The target is 5-carboxymethyl-2-hydroxymuconate Delta-isomerase from Photobacterium.

Target sequence: MPHCIVEYAKDLETQIDLNELMTTTHFSIFSSGIFEEEDIKTRLVPYDIYRTGTTEKPFVHVTLRILPGRSEQQKDMLSEVLLHHIAAMFNSDIAISVEIEDINQQSYRKYVV

Starting minibinder: GQEERVEKFKRFLEISIVSFRRLFKLQDDDEAQEELIENFMRQAKTIQKYFGVDEKDFEKILEEAEKKLREIWEEVKEERKQ

Folding the sequences together gives this model.
């Protein structure tokens, strides 16, 4: 069950279509071929106050939480594809990062009506 | 415009397709590889409506994408013979 959290600099809202950022990220995960689309949960979280090291350049940080069992090669491919799809949306100087984390399977629960 | 949406869709697919080389290398089962291609083609149809690409452009883009995927699969099969 992938949970994808896209943290981003709020000032990006004047530069890009947030629906496009959400759908690009969502379908980037889907395009990996290892998840069903209905299992992917994608959401955006804006940050008003932030720093990017010694600068204030805008950022996008993606955390993709998945159930354990995917190989390191699959995770490496996921992060690379996500990074490339998101980077293609920008013409300007931006800090983009992606990380993949395993969910604790034993304590994970979901309910769908 | 429509031309911009088509170019965004093509770029999205191209980025995805390049990653398929890694997927094809993970296994050497022809049936599984056909399933990967079929799943991608089905996924592209779902994705197309979010990019707002007209059906006529979509069909041509998909044909080119499938051709590229099969070329990559053949390249991986040739590399395995080494």
């Amino acid at each position: 069950m992938p949970h994808c959290i896209v943290e981003y600099a709020k000032d990006l809202e004047t530069q890009i279509d947030l629906n496009e950022l959400m759908t690009t990220t969502h379908f980037s995960i889907f395009s990996s071929g290892i998840f069903e689309e209905e299992d992917i949960k994608t959401r955006l979280v804006p940050y008003d106050i932030y720093r990017t090291g010694t600068t204030e350049k805008p950022f996008v940080h993606v955390t993709l939480r998945i159930l354990p069992g995917r190989s390191e090669q699959q995770k490496d491919m996921l992060s690379e594809v996500l990074l490339h799809h998101i980077a293609a949306m920008f013409n300007s100087d931006i800090a983009i990062s992606v990380e993949i984390e395993d969910i604790n399977q034993q304590s994970y629960r979901k309910y769908v009506v | 415009g429509q031309e911009e949406r088509v170019e965004k869709f093509k770029r999205f697919l191209e980025i995805s397709i390049v990653s398929f080389r890694r997927l094809f290398k993970l296994q050497d089962d022809d049936e599984a590889q056909e399933e990967l291609i079929e799943n991608f083609m089905r996924q592209a149809k779902t994705i197309q409506k979010y990019f707002g690409v007209d059906e006529k452009d979509f069909e041509k883009i998909l044909e080119e994408a499938e051709k590229k995927l099969r070329e990559i699969w053949e390249e991986v099969k040739e590399e395995r013979k080494q």

All structures and outcomes here are computed, with the effect of each substitution inferred from how a model scores the predicted interface, and nothing is measured.

## Mutant 1: I15->H

I15, on the binder's first helix, packs against the target's H84 and H85. With histidine in its place, the modelled interaction gets weaker. The model no longer places the binder with confidence, so there are no new contacts to interpret. A polar ring may be a poor replacement for a compact hydrophobic group against those two histidines. I15 stays.

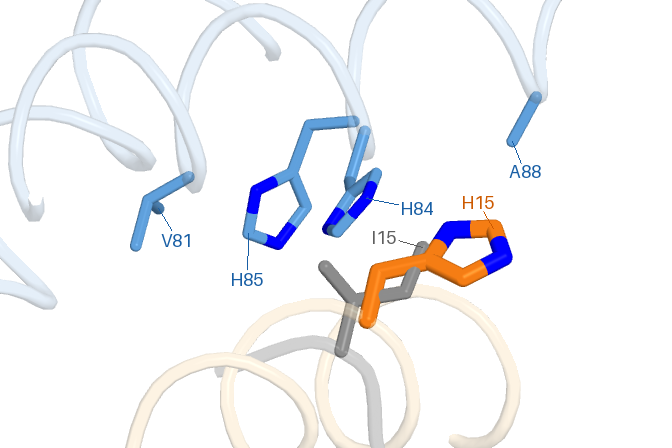
I15->H near the target's V81, H84, H85 and A88, with the old side chain in gray, the new one in orange and target residues in blue. Each close-up shows one of several predicted models, with close polar atoms joined by dashes; the text follows the consensus of the predictions, so the two can differ.

## Mutant 2: K8->R

K8, earlier on the same helix, forms a salt bridge with the target's E20. Swapping it for arginine leaves predicted binding about where it was. Arginine makes the same bridge, which suggests that the positive charge matters more than the group carrying it. The design keeps K8.

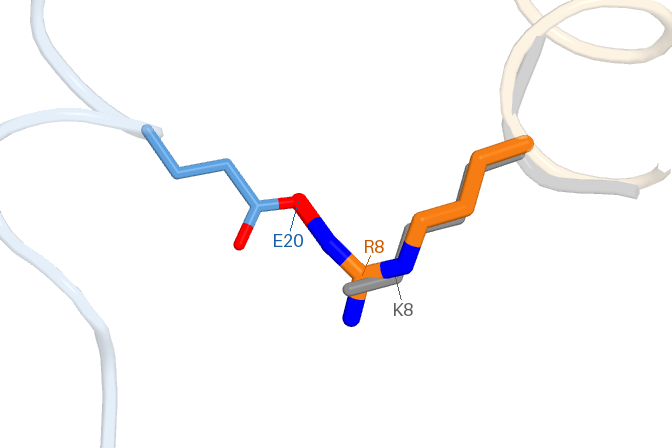
K8->R beside the target's E20.

## Mutant 3: F12->T

The binder's F12 packs against T24, F27, S28 and H85 of the target, and has a backbone hydrogen bond with H85. Threonine here is predicted to diminish binding. No reliable binding arrangement emerges, probably because such a short side chain cannot span the surface that the phenyl ring covers. F12 is retained.

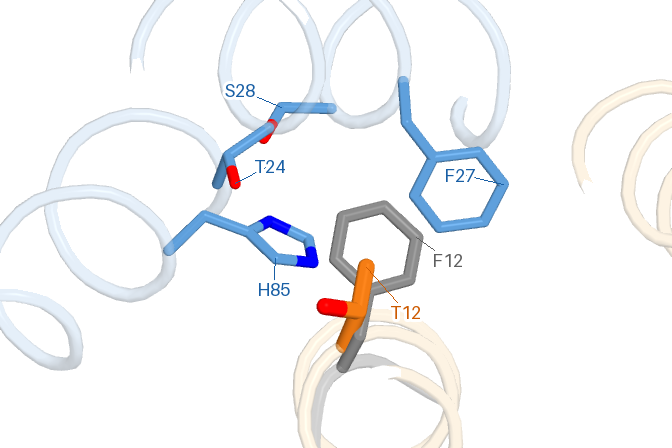
F12->T with the target's T24, F27, S28 and H85.

## Mutant 4: F12->W

This mutant puts a larger aromatic ring system at the same binder position, where phenylalanine lies among the target's T24, F27, S28 and H85. It is inferior by the score to the starting design, and again the binder's placement is uncertain. Aromatic character alone is evidently not enough. With both a smaller and a larger residue falling short, the site seems to fit phenylalanine closely, and F12 stays.

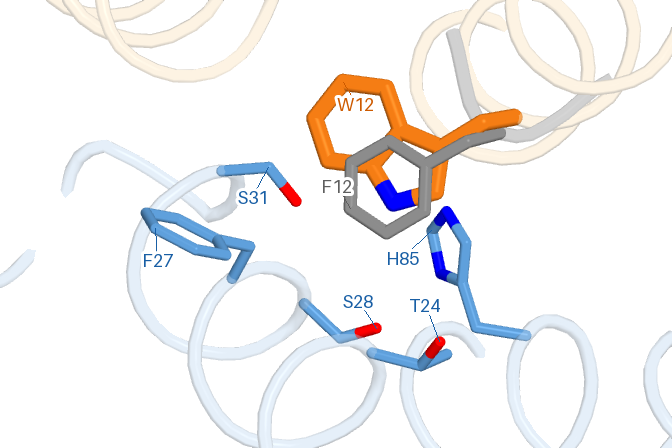
F12->W among the target's T24, F27, S28, S31 and H85.

## Mutant 5: L23->A

L23 on the binder's first helix rests against the target's M77. Trimming it to alanine makes no real difference to the modelled interaction. The remaining methyl group only grazes M77, so the leucine contact appears to contribute little, perhaps because the binder's S19 and R22 also cover that methionine. The substitution is not carried forward.

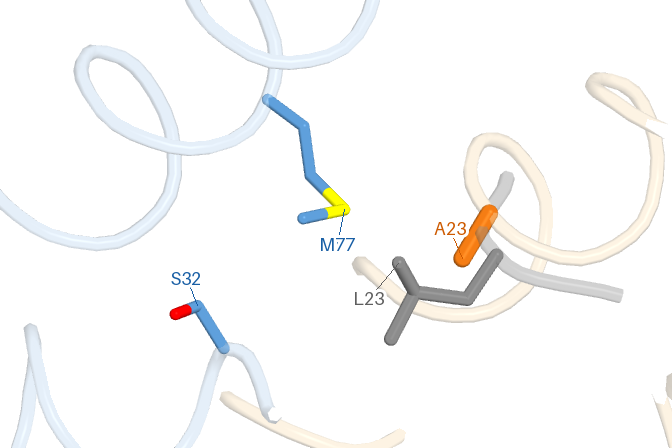
L23->A near the target's S32 and M77.

## Mutant 6: R22->K

The binder's R22 forms salt bridges with the target's D76 and E80 and packs against M77. When it becomes lysine, the modelled interaction gets stronger. K22 keeps both bridges, while the M77 contact drops out, as does one between the binder's R11 and the target's A88. Lysine's compact charged tip may sit more comfortably between the two carboxylates, though the contacts alone do not explain the gain. This mutant becomes the best design so far.

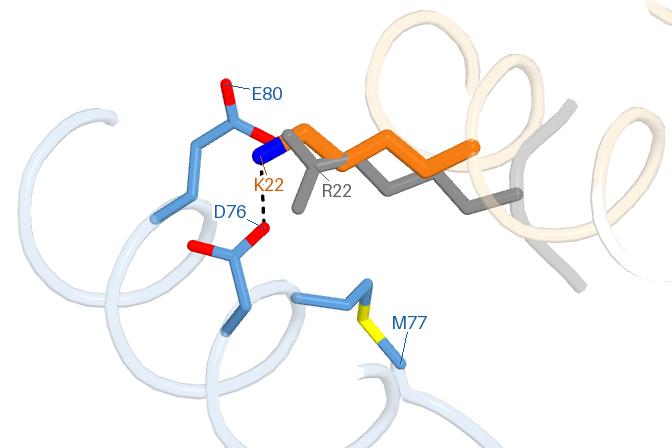
R22->K with the target's D76, M77 and E80.

## Mutant 7: I47->L

On the binder's second helix, I47 packs against two target phenylalanines, F27 and F30. Its isomer leucine is predicted to diminish binding relative to the best design so far.

L47 reaches F27 but loses F30, and other contacts shift too. The binder's F12 loses the target's T24, binder residues F12 and F40 both pick up the target's S31, and the binder's Q43 hydrogen bonds to the backbone of the target's F35. Moving the branch point by one carbon probably spoils the fit against the pair of rings, and the new contacts do not make up for it. I47 stays.

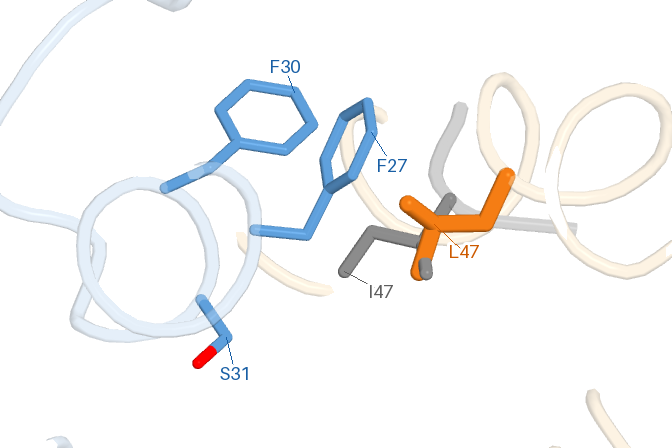
I47->L against the target's F27, F30 and S31.

## Mutant 8: L26->M

L26, farther along the binder's first helix, touches the target's Q73. The methionine mutant scores about level with the best design so far. Its longer, more flexible side chain reaches both Q73 and Q74 of the target, but brushing another polar residue apparently adds little. Leucine is kept.

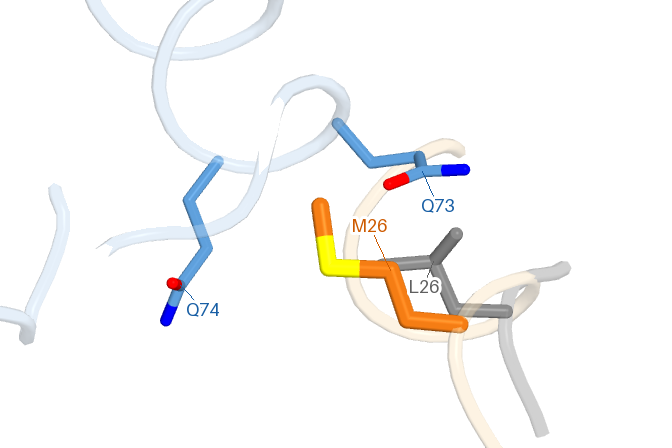
L26->M beside the target's Q73 and Q74.

## Mutant 9: Y50->S

The binder's Y50 lies on the second helix and packs against the target's F27. With serine there, the modelled interaction gets weaker. S50 still touches F27, and the binder's K8 adds a packing contact with the target's E20. A serine offers far less surface than an aromatic ring, however, which likely accounts for the loss even though the contact survives. Y50 remains.

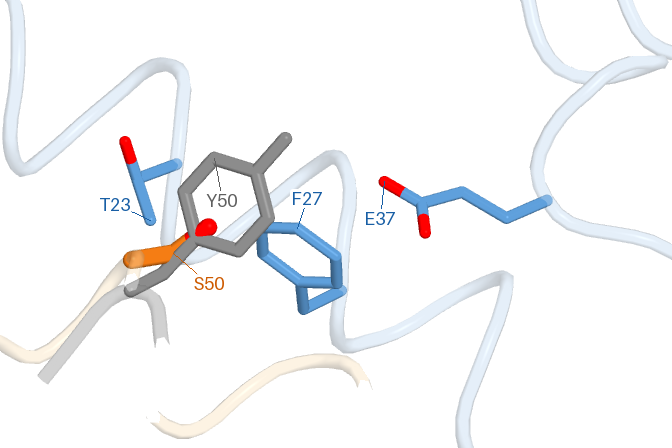
Y50->S with the target's T23, F27 and E37.

## Mutant 10: F40->I

F40, on the binder's second helix, makes only glancing contact with the target's S31. Replacing it with isoleucine gives a mutant that is inferior by the score.

I40 has no consistent contact with the target. Elsewhere, the binder's F12 loses the target's T24 and S28, and the binder's Q43 loses its hydrogen bond to the backbone of the target's F30, while the binder's F20 gains the target's S31. One reading is that F40 acts indirectly, helping to position the helices that do the binding. It stays in the design.

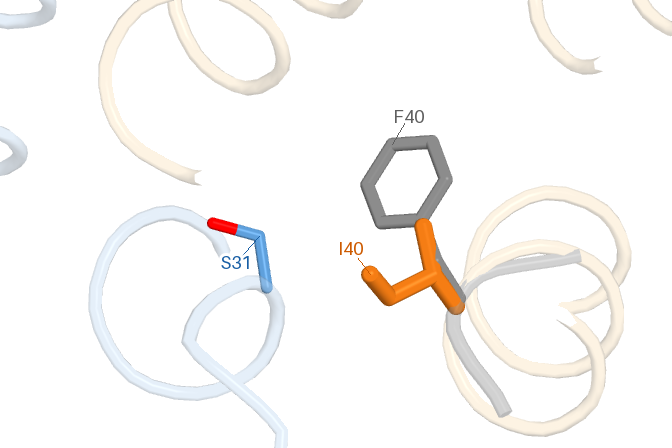
F40->I near the target's S31.

## Mutant 11: F40->N

The same binder phenylalanine, at the fringe of the target's S31, now becomes a small polar residue. Asparagine is also predicted to diminish binding. It skims S31 much as phenylalanine does, and the binder's R11 regains the target's A88, so the contacts do not account for the drop. Both replacements remove a large ring, consistent with a supporting role inside the binder. F40 is kept.

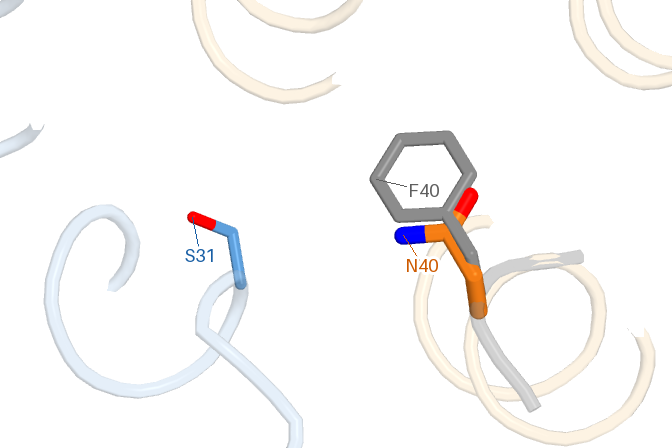
F40->N near the target's S31.

## Mutant 12: Q43->I

The binder's Q43 packs against the target's F30 and hydrogen bonds to its backbone. Isoleucine at this second-helix position is predicted to boost binding.

I43 cannot make the hydrogen bond, but it keeps the packing on F30. On the binder's other helix, F20 gains contact with the target's M77, and K22 now packs against the target's D76. A well-shaped hydrophobic group seems to be worth more beside F30 than a hydrogen bond that must compete with water. I43 joins K22 in the best design so far.

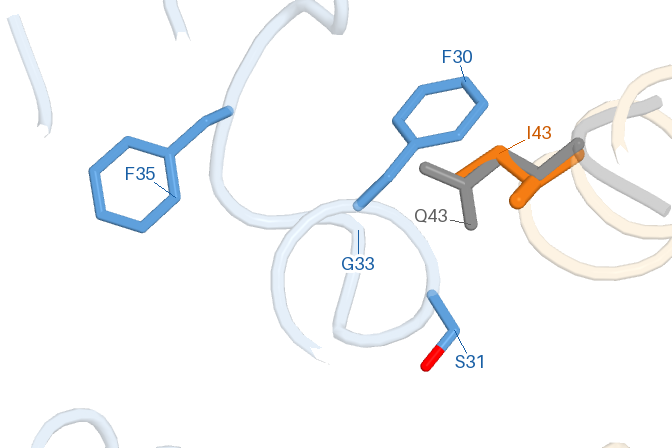
Q43->I with the target's F30, S31, G33 and F35.

## Mutant 13: I43->L

The binder's newly placed I43, which packs against the target's F30, is changed to leucine. The modelled interaction gets much weaker. L43 touches both F30 and S31 of the target, yet the binder's F20 loses its contact with the target's M77.

Hydrophobicity alone therefore cannot explain what isoleucine does here. Leucine branches farther from the backbone and may push the binder into a less favorable seating, although these modest contact changes hardly explain so large a drop. I43 stays.

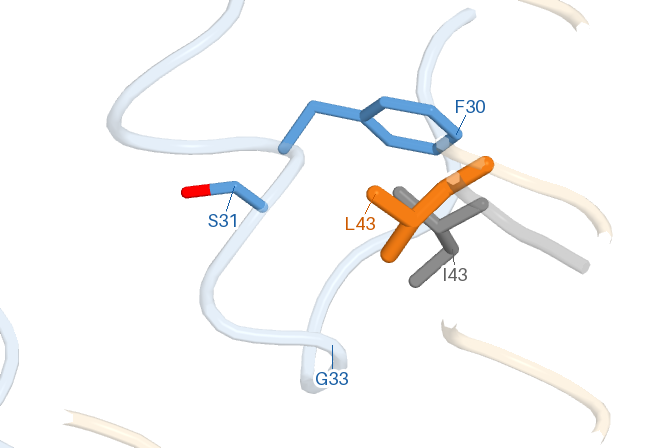
I43->L with the target's F30, S31 and G33.

## Mutant 14: F20->Y

F20 on the binder's first helix packs against the target's M77, and tyrosine adds a single hydroxyl to that ring. This mutant is superior by the score to the best design so far.

Y20 keeps M77, packs against the target's S32, and hydrogen bonds to the backbone of both S31 and S32. The binder's K22 also gains packing against the target's E80. The likely advantage is that the ring preserves its nonpolar contact while holding the hydroxyl near backbone groups at the end of a target helix, where hydrogen-bond partners are often available. Y20 is carried forward with K22 and I43.

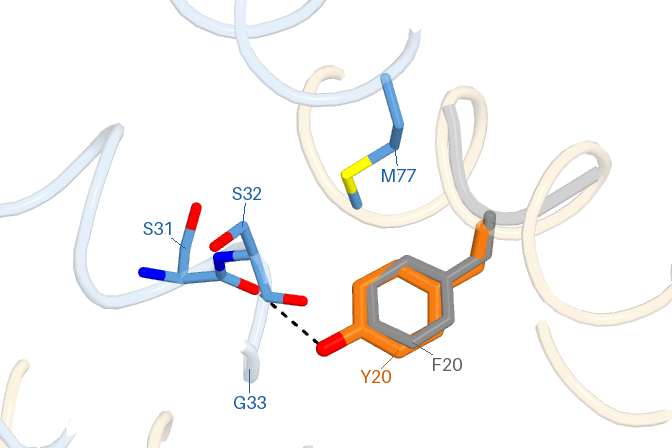
F20->Y with the target's S31, S32, G33 and M77.

## Mutant 15: F12->N

In the updated binder, F12 still packs against the target's T24, F27, S28 and H85 and keeps its backbone hydrogen bond with H85. Asparagine is predicted to diminish binding sharply, and the model cannot settle on a trustworthy complex. A small polar amide presumably leaves this patch poorly filled. Together with threonine and tryptophan, the result points to a need for phenylalanine's particular size and shape, so F12 remains.

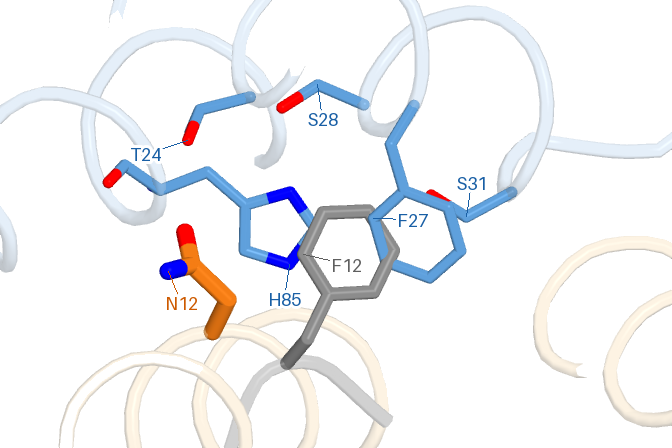
F12->N among the target's T24, F27, S28, S31 and H85.

## Mutant 16: I15->Y

The binder's I15, lying against the target's H84 and H85, is replaced by tyrosine. Compared with the best design so far, the modelled interaction gets weaker. Y15 keeps both histidines and reaches the target's A88, and the binder's S19 gains a hydrogen bond to the target's E80. These added contacts do not explain the decline. Since histidine also fared worse, the site may prefer a compact aliphatic side chain to a ring. I15 is retained.

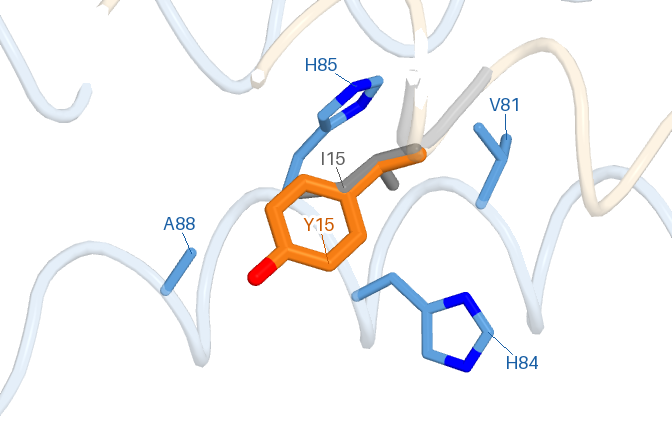
I15->Y near the target's V81, H84, H85 and A88.

## Mutant 17: S19->A

S19 on the binder's first helix now packs against the target's M77 and V81. Removing its hydroxyl leaves predicted binding essentially unchanged. A19 touches only M77, the binder's K22 loses its packing against the target's E80, and a salt bridge between the binder's R42 and the target's E36 disappears. Neither the hydroxyl nor those contacts seem decisive. With nothing gained, serine stays.

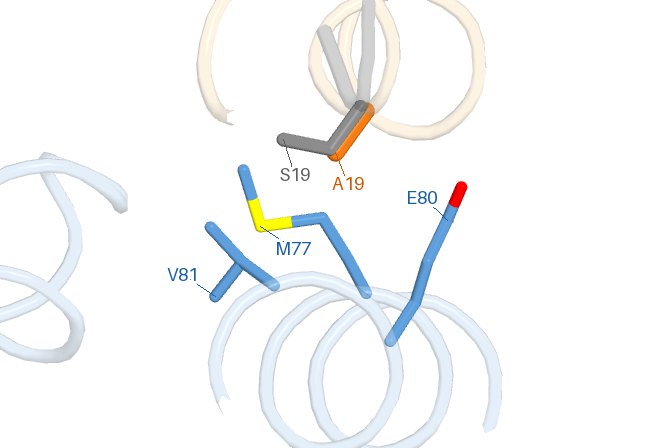
S19->A with the target's M77, E80 and V81.

## Mutant 18: T46->V

T46, on the binder's second helix, packs against the target's F30. Valine, which has nearly the same shape with a methyl in place of the hydroxyl, neither helps nor hurts by the score. V46 keeps the F30 contact, while the binder's K22 loses its packing against the target's E80. Shape probably counts for more than polarity at this position. T46 is kept.

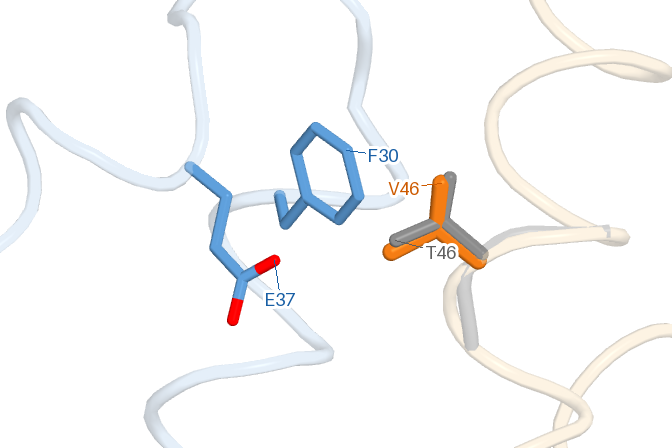
T46->V beside the target's F30 and E37.

## Mutant 19: Y20->R

The binder's Y20 hydrogen bonds to the backbone of the target's S31 and S32 and packs against S32 and M77. An arginine here is inferior by the score.

R20 retains only the hydrogen bond to S31. The binder also loses the packing of K22 against the target's E80 and the salt bridge from R42 to the target's E36. Phenylalanine supplies packing and arginine supplies a hydrogen bond, but tyrosine supplies both, which is probably why it fares best of the three. Y20 stays.

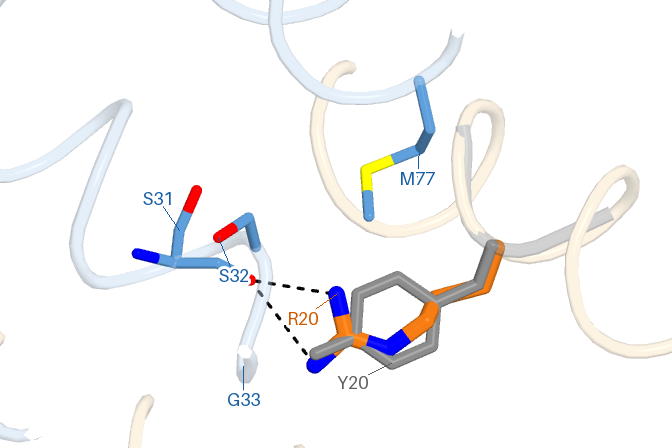
Y20->R with the target's S31, S32, G33 and M77.

## The resulting design

The best design overall is mutant 14, which carries R22->K, Q43->I and F20->Y. It is far superior by the score to the starting design, and its interface is predicted with confidence.

Final sequence: GQEERVEKFKRFLEISIVSYRKLFKLQDDDEAQEELIENFMRIAKTIQKYFGVDEKDFEKILEEAEKKLREIWEEVKEERKQ

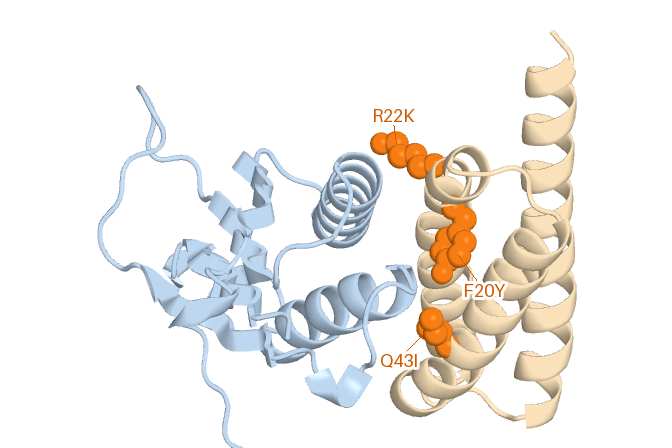
The whole final complex, with the target in pale blue, the binder in pale orange and the side chains that differ from the start as orange spheres.

## What this target wants from a binder

On the binder's first helix, the predictions favor phenylalanine at position 12, against the target's T24, F27, S28 and H85, and isoleucine at 15, against H84 and H85. Binder position 20 does best with tyrosine, which combines packing on the target's M77 with hydrogen bonds to the backbone of S31 and S32. Positive residues face the target's acids: lysine is preferred to arginine at binder position 22, opposite D76 and E80, while either serves at 8, opposite E20. The binder's S16 hydrogen bonds to the target's S31 and H85, but its importance is untested.

On the second helix, the predictions favor covering the target's F27 and F30 with isoleucines at binder positions 43 and 47 and tyrosine at 50. They also favor keeping the binder's F40, despite its minimal direct contact. Binder positions 19, 23, 26 and 46 each tolerate the one substitution tried.

The changes to avoid, by these predictions, are small polar residues or tryptophan at binder position 12, histidine or tyrosine at 15, arginine at 20, serine at 50, and leucine at 47 or especially 43. Several mutants gain contacts and still lose predicted binding, so the fit of a side chain appears to matter more than how many target residues it reaches.